Scientist: The target is the pyrimidine 5'-nucleotidase YjjG from Streptococcus: MKQWIFFDLGSTLIDERETYHNFREHCLEVLYEAGHTLSLEEFEAKMIAFAKENKDPVKETWTFFAPSALSRPKWDHTTDILFQDVATVLGELSKSYRLGIIANQQENLAERLERFELGSYFGVVVGSADVGFSKPDLAIFEYALEKAGISPQEAIYVGDRIDNDMIPAKKLGMTTIWIRQGLGKHNQENPAFPCDYMVEKVSDLLRIL

The starting design is this 63-residue minibinder: SKEEVVQAMKELLEKIKVKGFPAAEFFLKKYIENSDKYTTEELQAILDDHQEKFDYFAGDPDF

Folding the sequences together gives this model.
Amino acid sequence: MKQWIFFDLGSTLIDERETYHNFREHCLEVLYEAGHTLSLEEFEAKMIAFAKENKDPVKETWTFFAPSALSRPKWDHTTDILFQDVATVLGELSKSYRLGIIANQQENLAERLERFELGSYFGVVVGSADVGFSKPDLAIFEYALEKAGISPQEAIYVGDRIDNDMIPAKKLGMTTIWIRQGLGKHNQENPAFPCDYMVEKVSDLLRIL
Amino acid sequence: SKEEVVQAMKELLEKIKVKGFPAAEFFLKKYIENSDKYTTEELQAILDDHQEKFDYFAGDPDF
């Protein structure tokens, strides 16, 4: 019997679309100052191409266009918002499941969740910079399961990335739900580690859980 | 020797505890406690992996 649902944050519960747009604009400004001119469309097309290869679109696209000595612009979280219906969906799921977070995030993830008014929903909150391991390392998932006191077979993982979320969770034996939002929607499923469910948006979780 | 690797793991564990990385602490402690179940080479690989991750997260990680 499934007892816990663990969530990713970026492009799963947190809508990063404006943040991605601002990041691309900042990248183009830095590249222009370094003597490289390209359009937002060209940069985005390359990000999508890397996502189709199950690669990190942010890091890989920067490395593709930028000289090796040029530092990538930092990610600015100030324009992040929740996807529609997140609070309602978490409220409904909490009637039947315990809820947790496993995410690659900067320090103080619990404080960030409080700012979104989500902190009360989650019994286990594991952020990579808080605990010293990151996805796709199985250890971050194993640590979260240990904190919850359950086996992987009793847990569900919801995330938007095939490489960082679905494959490692499946390897451990968790039930996997791929939420096809953000750039992760362009990822390719790995036949060796097929997702258990696919959904397009957060409210779809209420249909299958 | 295995004894030397385990001592280095214990030294890293103390740094992990001071910095406050509870997942890294949890797993490294278990490897130390069960060191007799691993070869010296396996323990060295575990130590190197934990050291690399510690250096990354104790520095300025790019989330």
């Amino acid at each position: 019997m499934k007892q816990w649902i663990f969530f990713d944050l970026g492009s799963t519960l947190i809508d990063e679309r404006e943040t991605y747009h601002n990041f691309r604009e900042h990248c183009l400004e830095v590249l222009y100052e370094a003597g490289h001119t390209l359009s937002l469309e060209e940069f985005e097309a390359k990000m999508i191409a890397f996502a189709k290869e199950n690669k990190d679109p942010v890091k890989e696209t920067w490395t593709f266009f930028a000289p090796s000595a040029l530092s990538r612009p930092k990610w600015d979280h100030t324009t992040d918002i929740l996807f529609q219906d997140v609070a309602t969906v978490l409220g409904e799921l909490s009637k039947s499941y315990r809820l947790g977070i496993i995410a690659n995030q900067q320090e103080n993830l619990a404080e960030r969740l409080e700012r979104f008014e989500l902190g009360s929903y989650f019994g286990v909150v594991v952020g990579s910079a808080d605990v010293g391991f990151s996805k796709p390392d199985l250890a971050i998932f194993e640590y979260a399961l240990e904190k919850a006191g359950i086996s992987p077979q009793e847990a569900i993982y919801v995330g938007d990335r095939i490489d960082n979320d679905m494959i490692p969770a499946k390897k451990l034996g968790m039930t996997t739900i791929w939420i096809r939002q953000g750039l992760g929607k362009h990822n390719q499923e790995n036949p060796a580690f097929p997702c258990d469910y696919m959904v397009e948006k957060v409210s779809d979780l209420l249909r299958i859980l | 020797s295995k004894e030397e690797v385990v001592q280095a793991m214990k030294e890293l564990l103390e740094k992990i505890k001071v910095k406050g990385f509870p997942a890294a602490e949890f797993f490294l402690k278990k490897y130390i406690e069960n060191s007799d179940k691993y070869t010296t080479e396996e323990l060295q690989a575990i130590l190197d992996d934990h050291q690399e991750k510690f250096d990354y997260f104790a520095g300025d990680p790019d989330f």

Colleague: Every structure here is a computed model of binder and target, and every binding outcome is a prediction rather than a measurement.

Scientist: After the K53Y mutation in the starting binder, does binding go down?

Colleague: Yes, predicted binding drops sharply. K53, on the binder's third helix, lies against target F133 and forms a salt bridge with target D137. Tyrosine offers a ring for packing but no positive charge, so the lost bridge is a plausible cause. The variant has no reliable docked position, and the starting design remains the incumbent, our best so far.

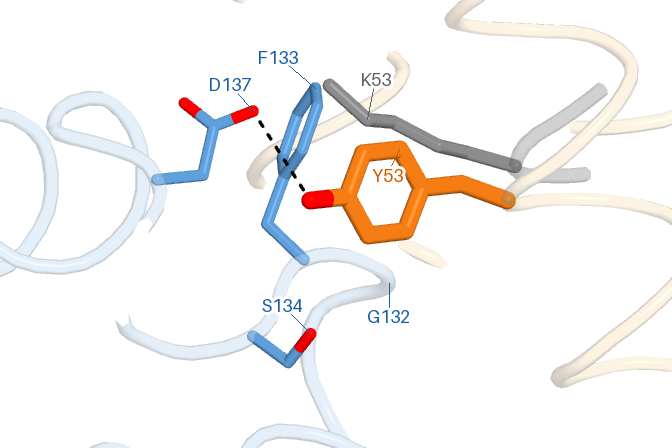
K53Y is shown with the old side chain gray, the new one orange, and target G132, F133, S134 and D137 blue. Here and below, any dashes link polar atoms that lie close in one sampled model; a bond that most other predictions lack is treated as absent in the text.

Scientist: Should the F26K variant bind worse than the incumbent?

Colleague: Yes, it is predicted to bind far worse. F26, on the binder's second helix, rests against target Y143 and E146. Lysine could in principle pair with that glutamate, but no convincing complex emerges. The ring's broad surface seems to matter more than a complementary charge.

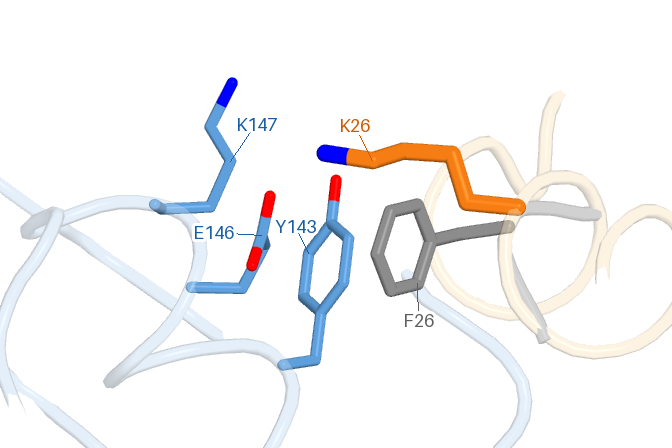
F26K is overlaid on the earlier design's pose, beside target Y143, E146 and K147.

Scientist: Is binding impaired by K53V?

Colleague: Yes, severely, according to the prediction. Valine is short and uncharged, so it cannot replace lysine's bridge to target D137, and its branched shape suits a helix less well. The binder's placement becomes uncertain.

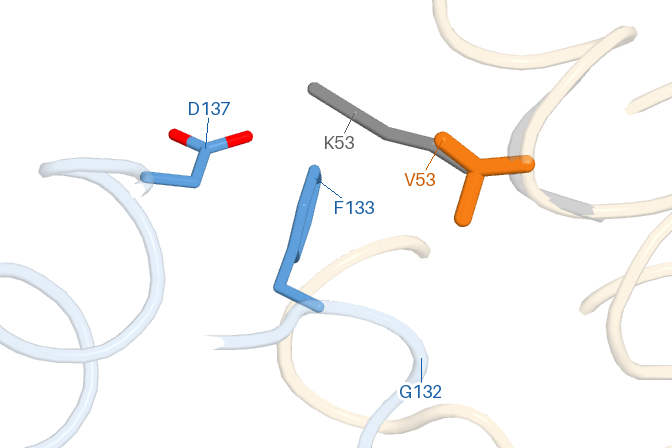
K53V is overlaid on the earlier design's pose, beside target G132, F133 and D137.

Scientist: If the incumbent acquires K53Q, which way does binding move?

Colleague: Downward in the prediction, though less steeply than with tyrosine or valine. Glutamine is flexible and polar, perhaps a closer stand-in for lysine alongside target F133, but it offers target D137 no charge. That is an inference, since its own contacts cannot be assigned reliably.

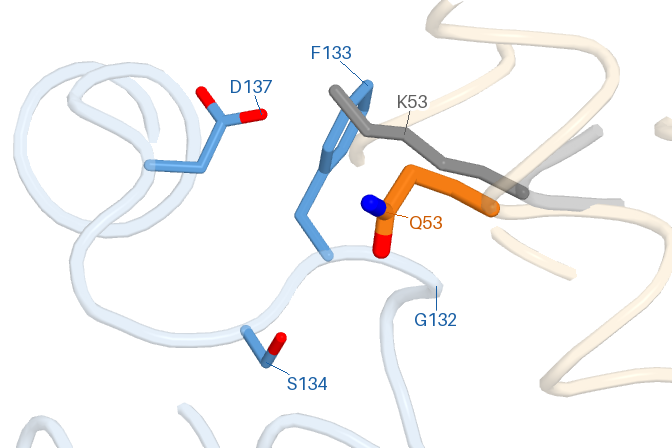
K53Q appears with target G132, F133, S134 and D137.

Scientist: With F57N, do we lose affinity?

Colleague: Yes, predicted affinity falls. F57, on the binder's third helix, covers target S128, A129, G132 and F133. Small residues like the first three let a flat ring approach the backbone closely. The smaller, polar asparagine probably cannot cover that surface, and the docking becomes doubtful.

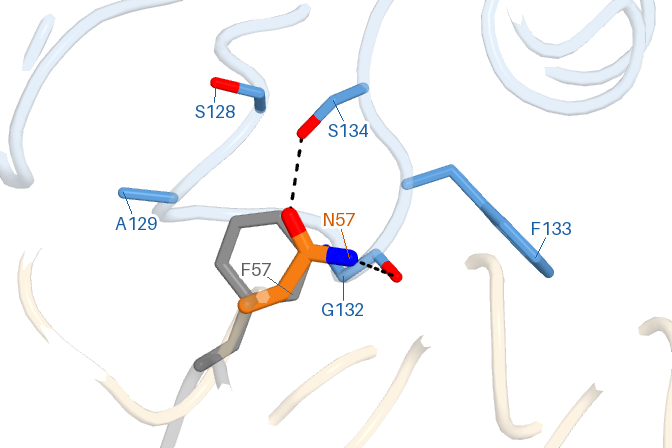
F57N appears with target S128, A129, G132, F133 and S134.

Scientist: Does binding go down after F63V?

Colleague: No, it is predicted to go up. At the end of the binder's tail, F63 lies against target W75 and H77, whereas V63 meets target Q105 and Q106. A compact side chain may let the tail settle more comfortably on this other patch, although the contacts alone do not show why it is preferred. The F63V design becomes the incumbent.

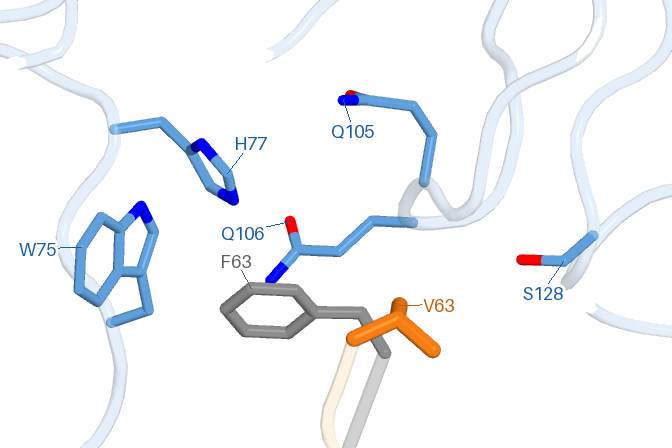
F63V is shown with target W75, H77, Q105, Q106 and S128.

Scientist: Should adding F57Q give a worse binder than this new incumbent?

Colleague: Yes, much weaker binding is expected, with no dependable bound arrangement. Glutamine reaches farther than asparagine, but still puts a polar amide where the ring covers target S128, A129, G132 and F133. Length apparently cannot substitute for a nonpolar face.

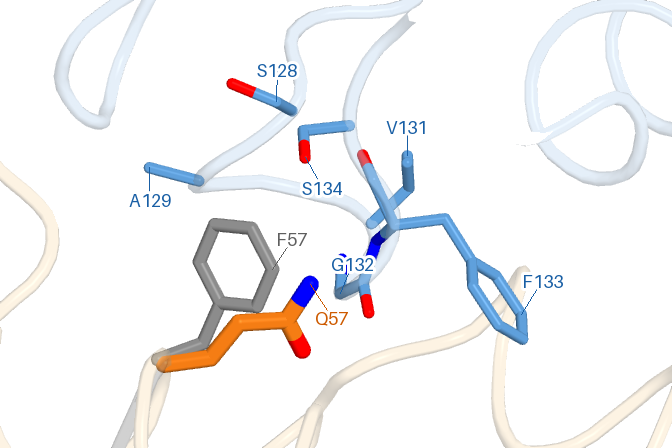
F57Q is overlaid on the earlier design's pose, near target S128, A129, V131, G132, F133 and S134.

Scientist: Does G20P impair binding?

Colleague: Yes, modelled binding suffers greatly. Binder G20 sits in the loop before the second helix and only grazes target D130, so its contacts explain little. Glycine allows backbone angles that proline forbids. The mutation may therefore distort the loop that positions binder F21 and the following helix, though the variant's docking is too uncertain to confirm this.

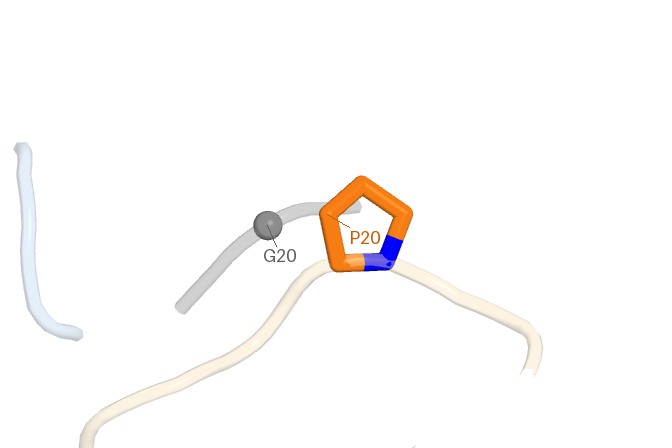
G20P is shown with no target residue near enough to be drawn.

Scientist: Which direction would binding take with K53H?

Colleague: Steeply downward, the prediction says, with no well-defined complex. Histidine is shorter than lysine and mostly uncharged at neutral pH, making it a poor partner for target D137. All four replacements at this position give up a dependable positive charge, which suggests that packing against target F133 is only part of lysine's contribution.

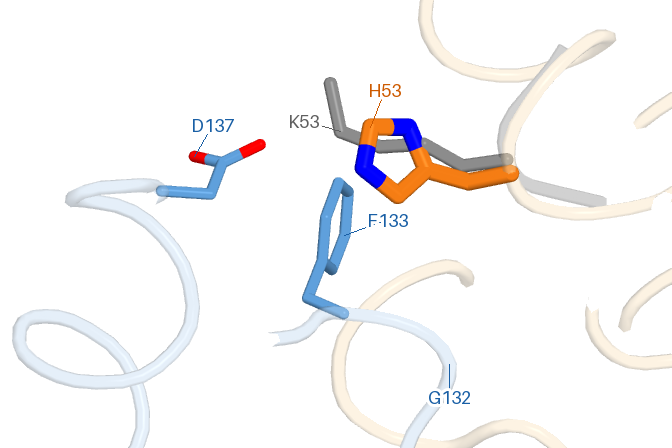
K53H appears with target G132, F133 and D137.

Scientist: Does F57E cost us affinity?

Colleague: Yes, computed affinity falls a long way, and the binder has no clear placement. The ring's patch, from target S128 to F133, offers no positive side chain. Burying glutamate there would probably strip water from its charge with little compensation. As with both amides, a polar group seems a poor exchange for phenylalanine.

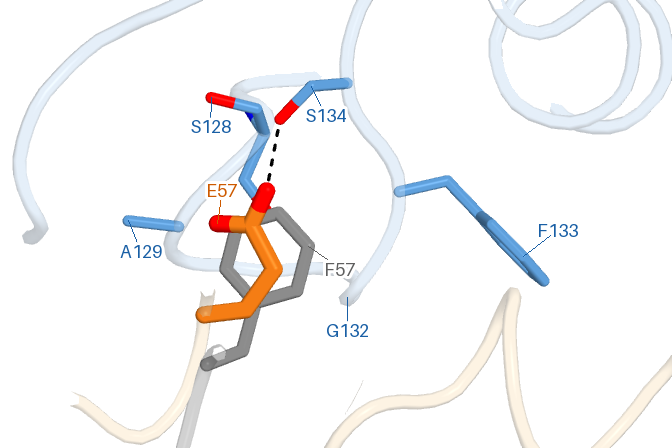
F57E is shown beside target S128, A129, G132, F133 and S134.

Scientist: After F27H, does binding drop?

Colleague: No, predicted binding stays about level. F27, on the binder's second helix, sits among target F133, A139, E142 and Y143. Histidine keeps the first three and adds a hydrogen bond to the backbone of target A139. It loses target Y143, however, and binder A23 loses touch with target F133. The gains and losses may cancel, and the mutation is not carried forward.

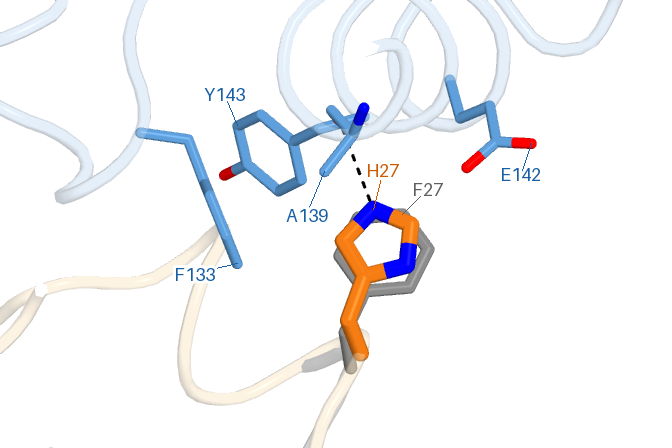
F27H appears with target F133, A139, E142 and Y143.

Scientist: Should the F21R variant bind less well than the incumbent?

Colleague: Yes, far less well in the prediction. Binder F21, in the loop leading into the second helix, lies on target V131 and G132. Arginine brings a flexible, charged side chain to this small uncharged surface, which probably suits a ring better. No trustworthy picture of its contacts emerges.

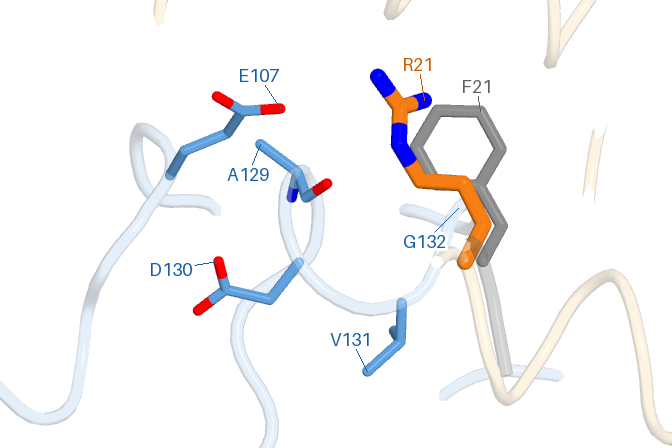
F21R is shown with target E107, A129, D130, V131 and G132.

Scientist: Is binding impaired by F21I?

Colleague: Yes, a large loss is predicted, again without a settled binding position. Isoleucine is hydrophobic, so that property alone seems insufficient at target V131 and G132. Taken with the arginine round, this suggests that phenylalanine's flat, nonpolar shape matters, perhaps because it can lie close against the glycine backbone.

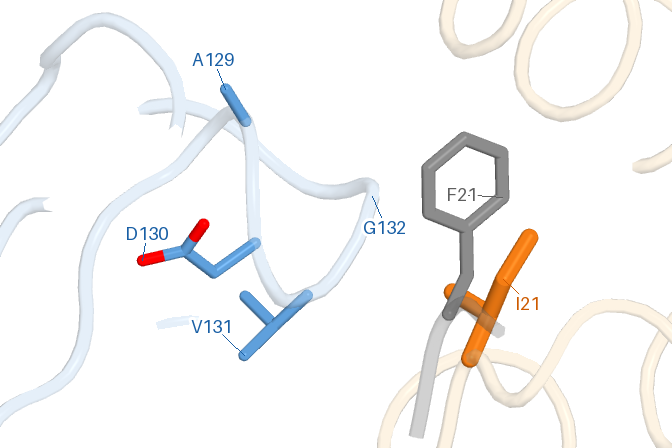
F21I appears beside target A129, D130, V131 and G132.

Scientist: Suppose the incumbent acquires F27K. Where does binding go?

Colleague: It is expected to fall sharply. Target E142 is a potential partner for lysine, but the model cannot place this variant with any assurance. Since histidine is tolerated here, the site formed by target F133, A139, E142 and Y143 appears to favor a ring over a flexible, charged chain.

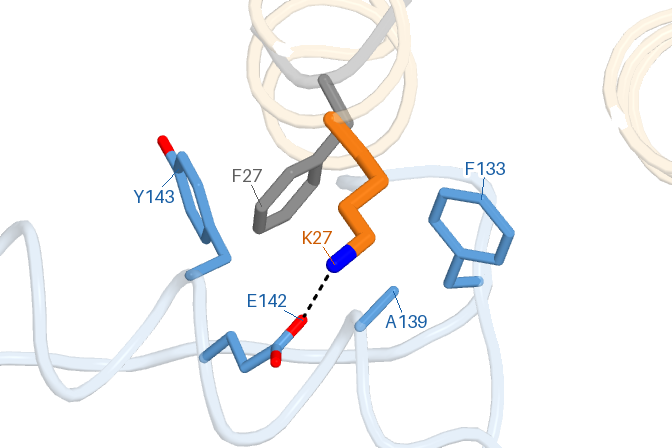
F27K is shown with target F133, A139, E142 and Y143.

Scientist: Do we lose affinity with A23V?

Colleague: Yes, modelled affinity falls. A23, on the binder's second helix, makes a backbone-to-backbone hydrogen bond with target V131 and nestles against target V131, F133 and Y143. Valine keeps all this and also reaches target A139. Meanwhile, binder D62 gains packing against target K74 and a hydrogen bond to the backbone of target W75.

Scientist: What offsets those additions?

Colleague: Binder A24 loses its backbone hydrogen bond to target V131, and binder F26 and F27 both lose contact with target Y143. The extra bulk probably wedges the helix away from its close fit, so alanine stays.

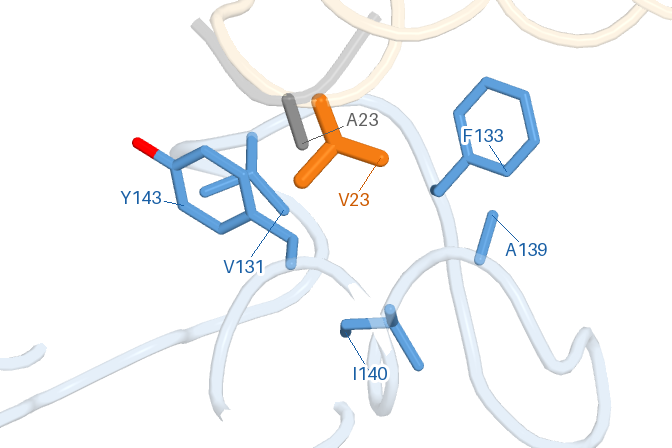
A23V appears with target V131, F133, A139, I140 and Y143.

Scientist: Does binding go down after D62G?

Colleague: Yes, it is predicted to weaken. D62, in the binder's tail, forms a salt bridge with target R72, while glycine makes no lasting contact with the target. Removing the charge likely releases an anchor, and glycine may also make the tail floppier.

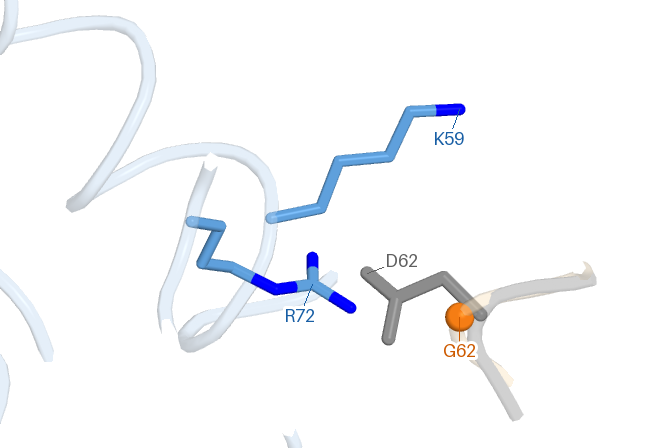
D62G is shown with target K59 and R72.

Scientist: Should the P22S variant bind worse than the incumbent?

Colleague: No, it is predicted to bind far better. P22, at the start of the binder's second helix, touches target V131. Serine instead lies against target Y143 and hydrogen-bonds to it, which proline's side chain cannot do. Binder F21 gives up target V131 but keeps G132. The new bond, perhaps helped by a less constrained backbone, plausibly outweighs the lost packing, and P22S is kept.

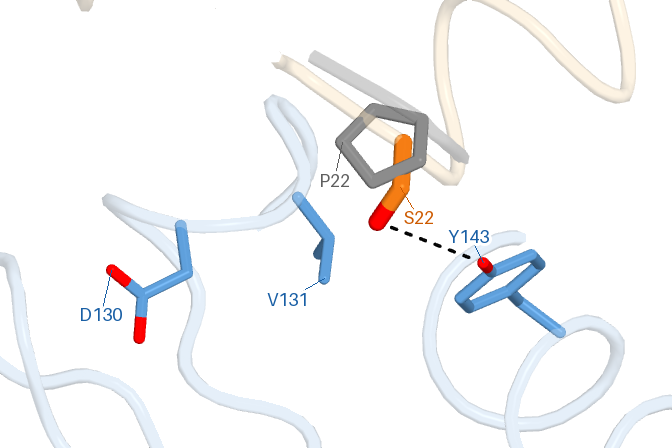
P22S appears with target D130, V131 and Y143.

Scientist: Which design is best overall?

Colleague: F63V+P22S, which has a confidently modelled interface and is predicted to bind far better than the starting design. Its sequence is: SKEEVVQAMKELLEKIKVKGFSAAEFFLKKYIENSDKYTTEELQAILDDHQEKFDYFAGDPDV

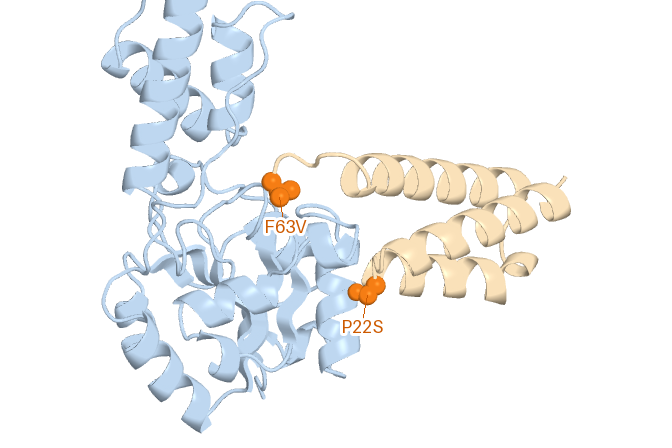
The whole final complex is shown with the target pale blue, the binder pale orange, and the side chains changed by F63V+P22S as orange spheres.

Scientist: What does this target want from a binder?

Colleague: The predictions favor rings spread over the target surface around V131, G132, F133 and Y143. On the binder, that means phenylalanine at 21, 26 and 57, and phenylalanine or histidine at 27. Small residues suit the start of the second helix: serine at 22 to hydrogen-bond with target Y143, and alanine at 23, which appears to let the backbones of binder 23 and 24 both reach target V131.

Around that core, they favor binder K53 paired with target D137, binder D62 paired with target R72, and a compact valine at binder 63 against target Q105 and Q106. Binder D60 also pairs with target K74, though no round tests its importance.

They argue against neutral replacements at binder 53 or 62, polar side chains at 57, proline at 20, isoleucine at 21 and extra bulk at 23. They also disfavor trading the interface rings for charged chains, even where the target has an opposite charge nearby.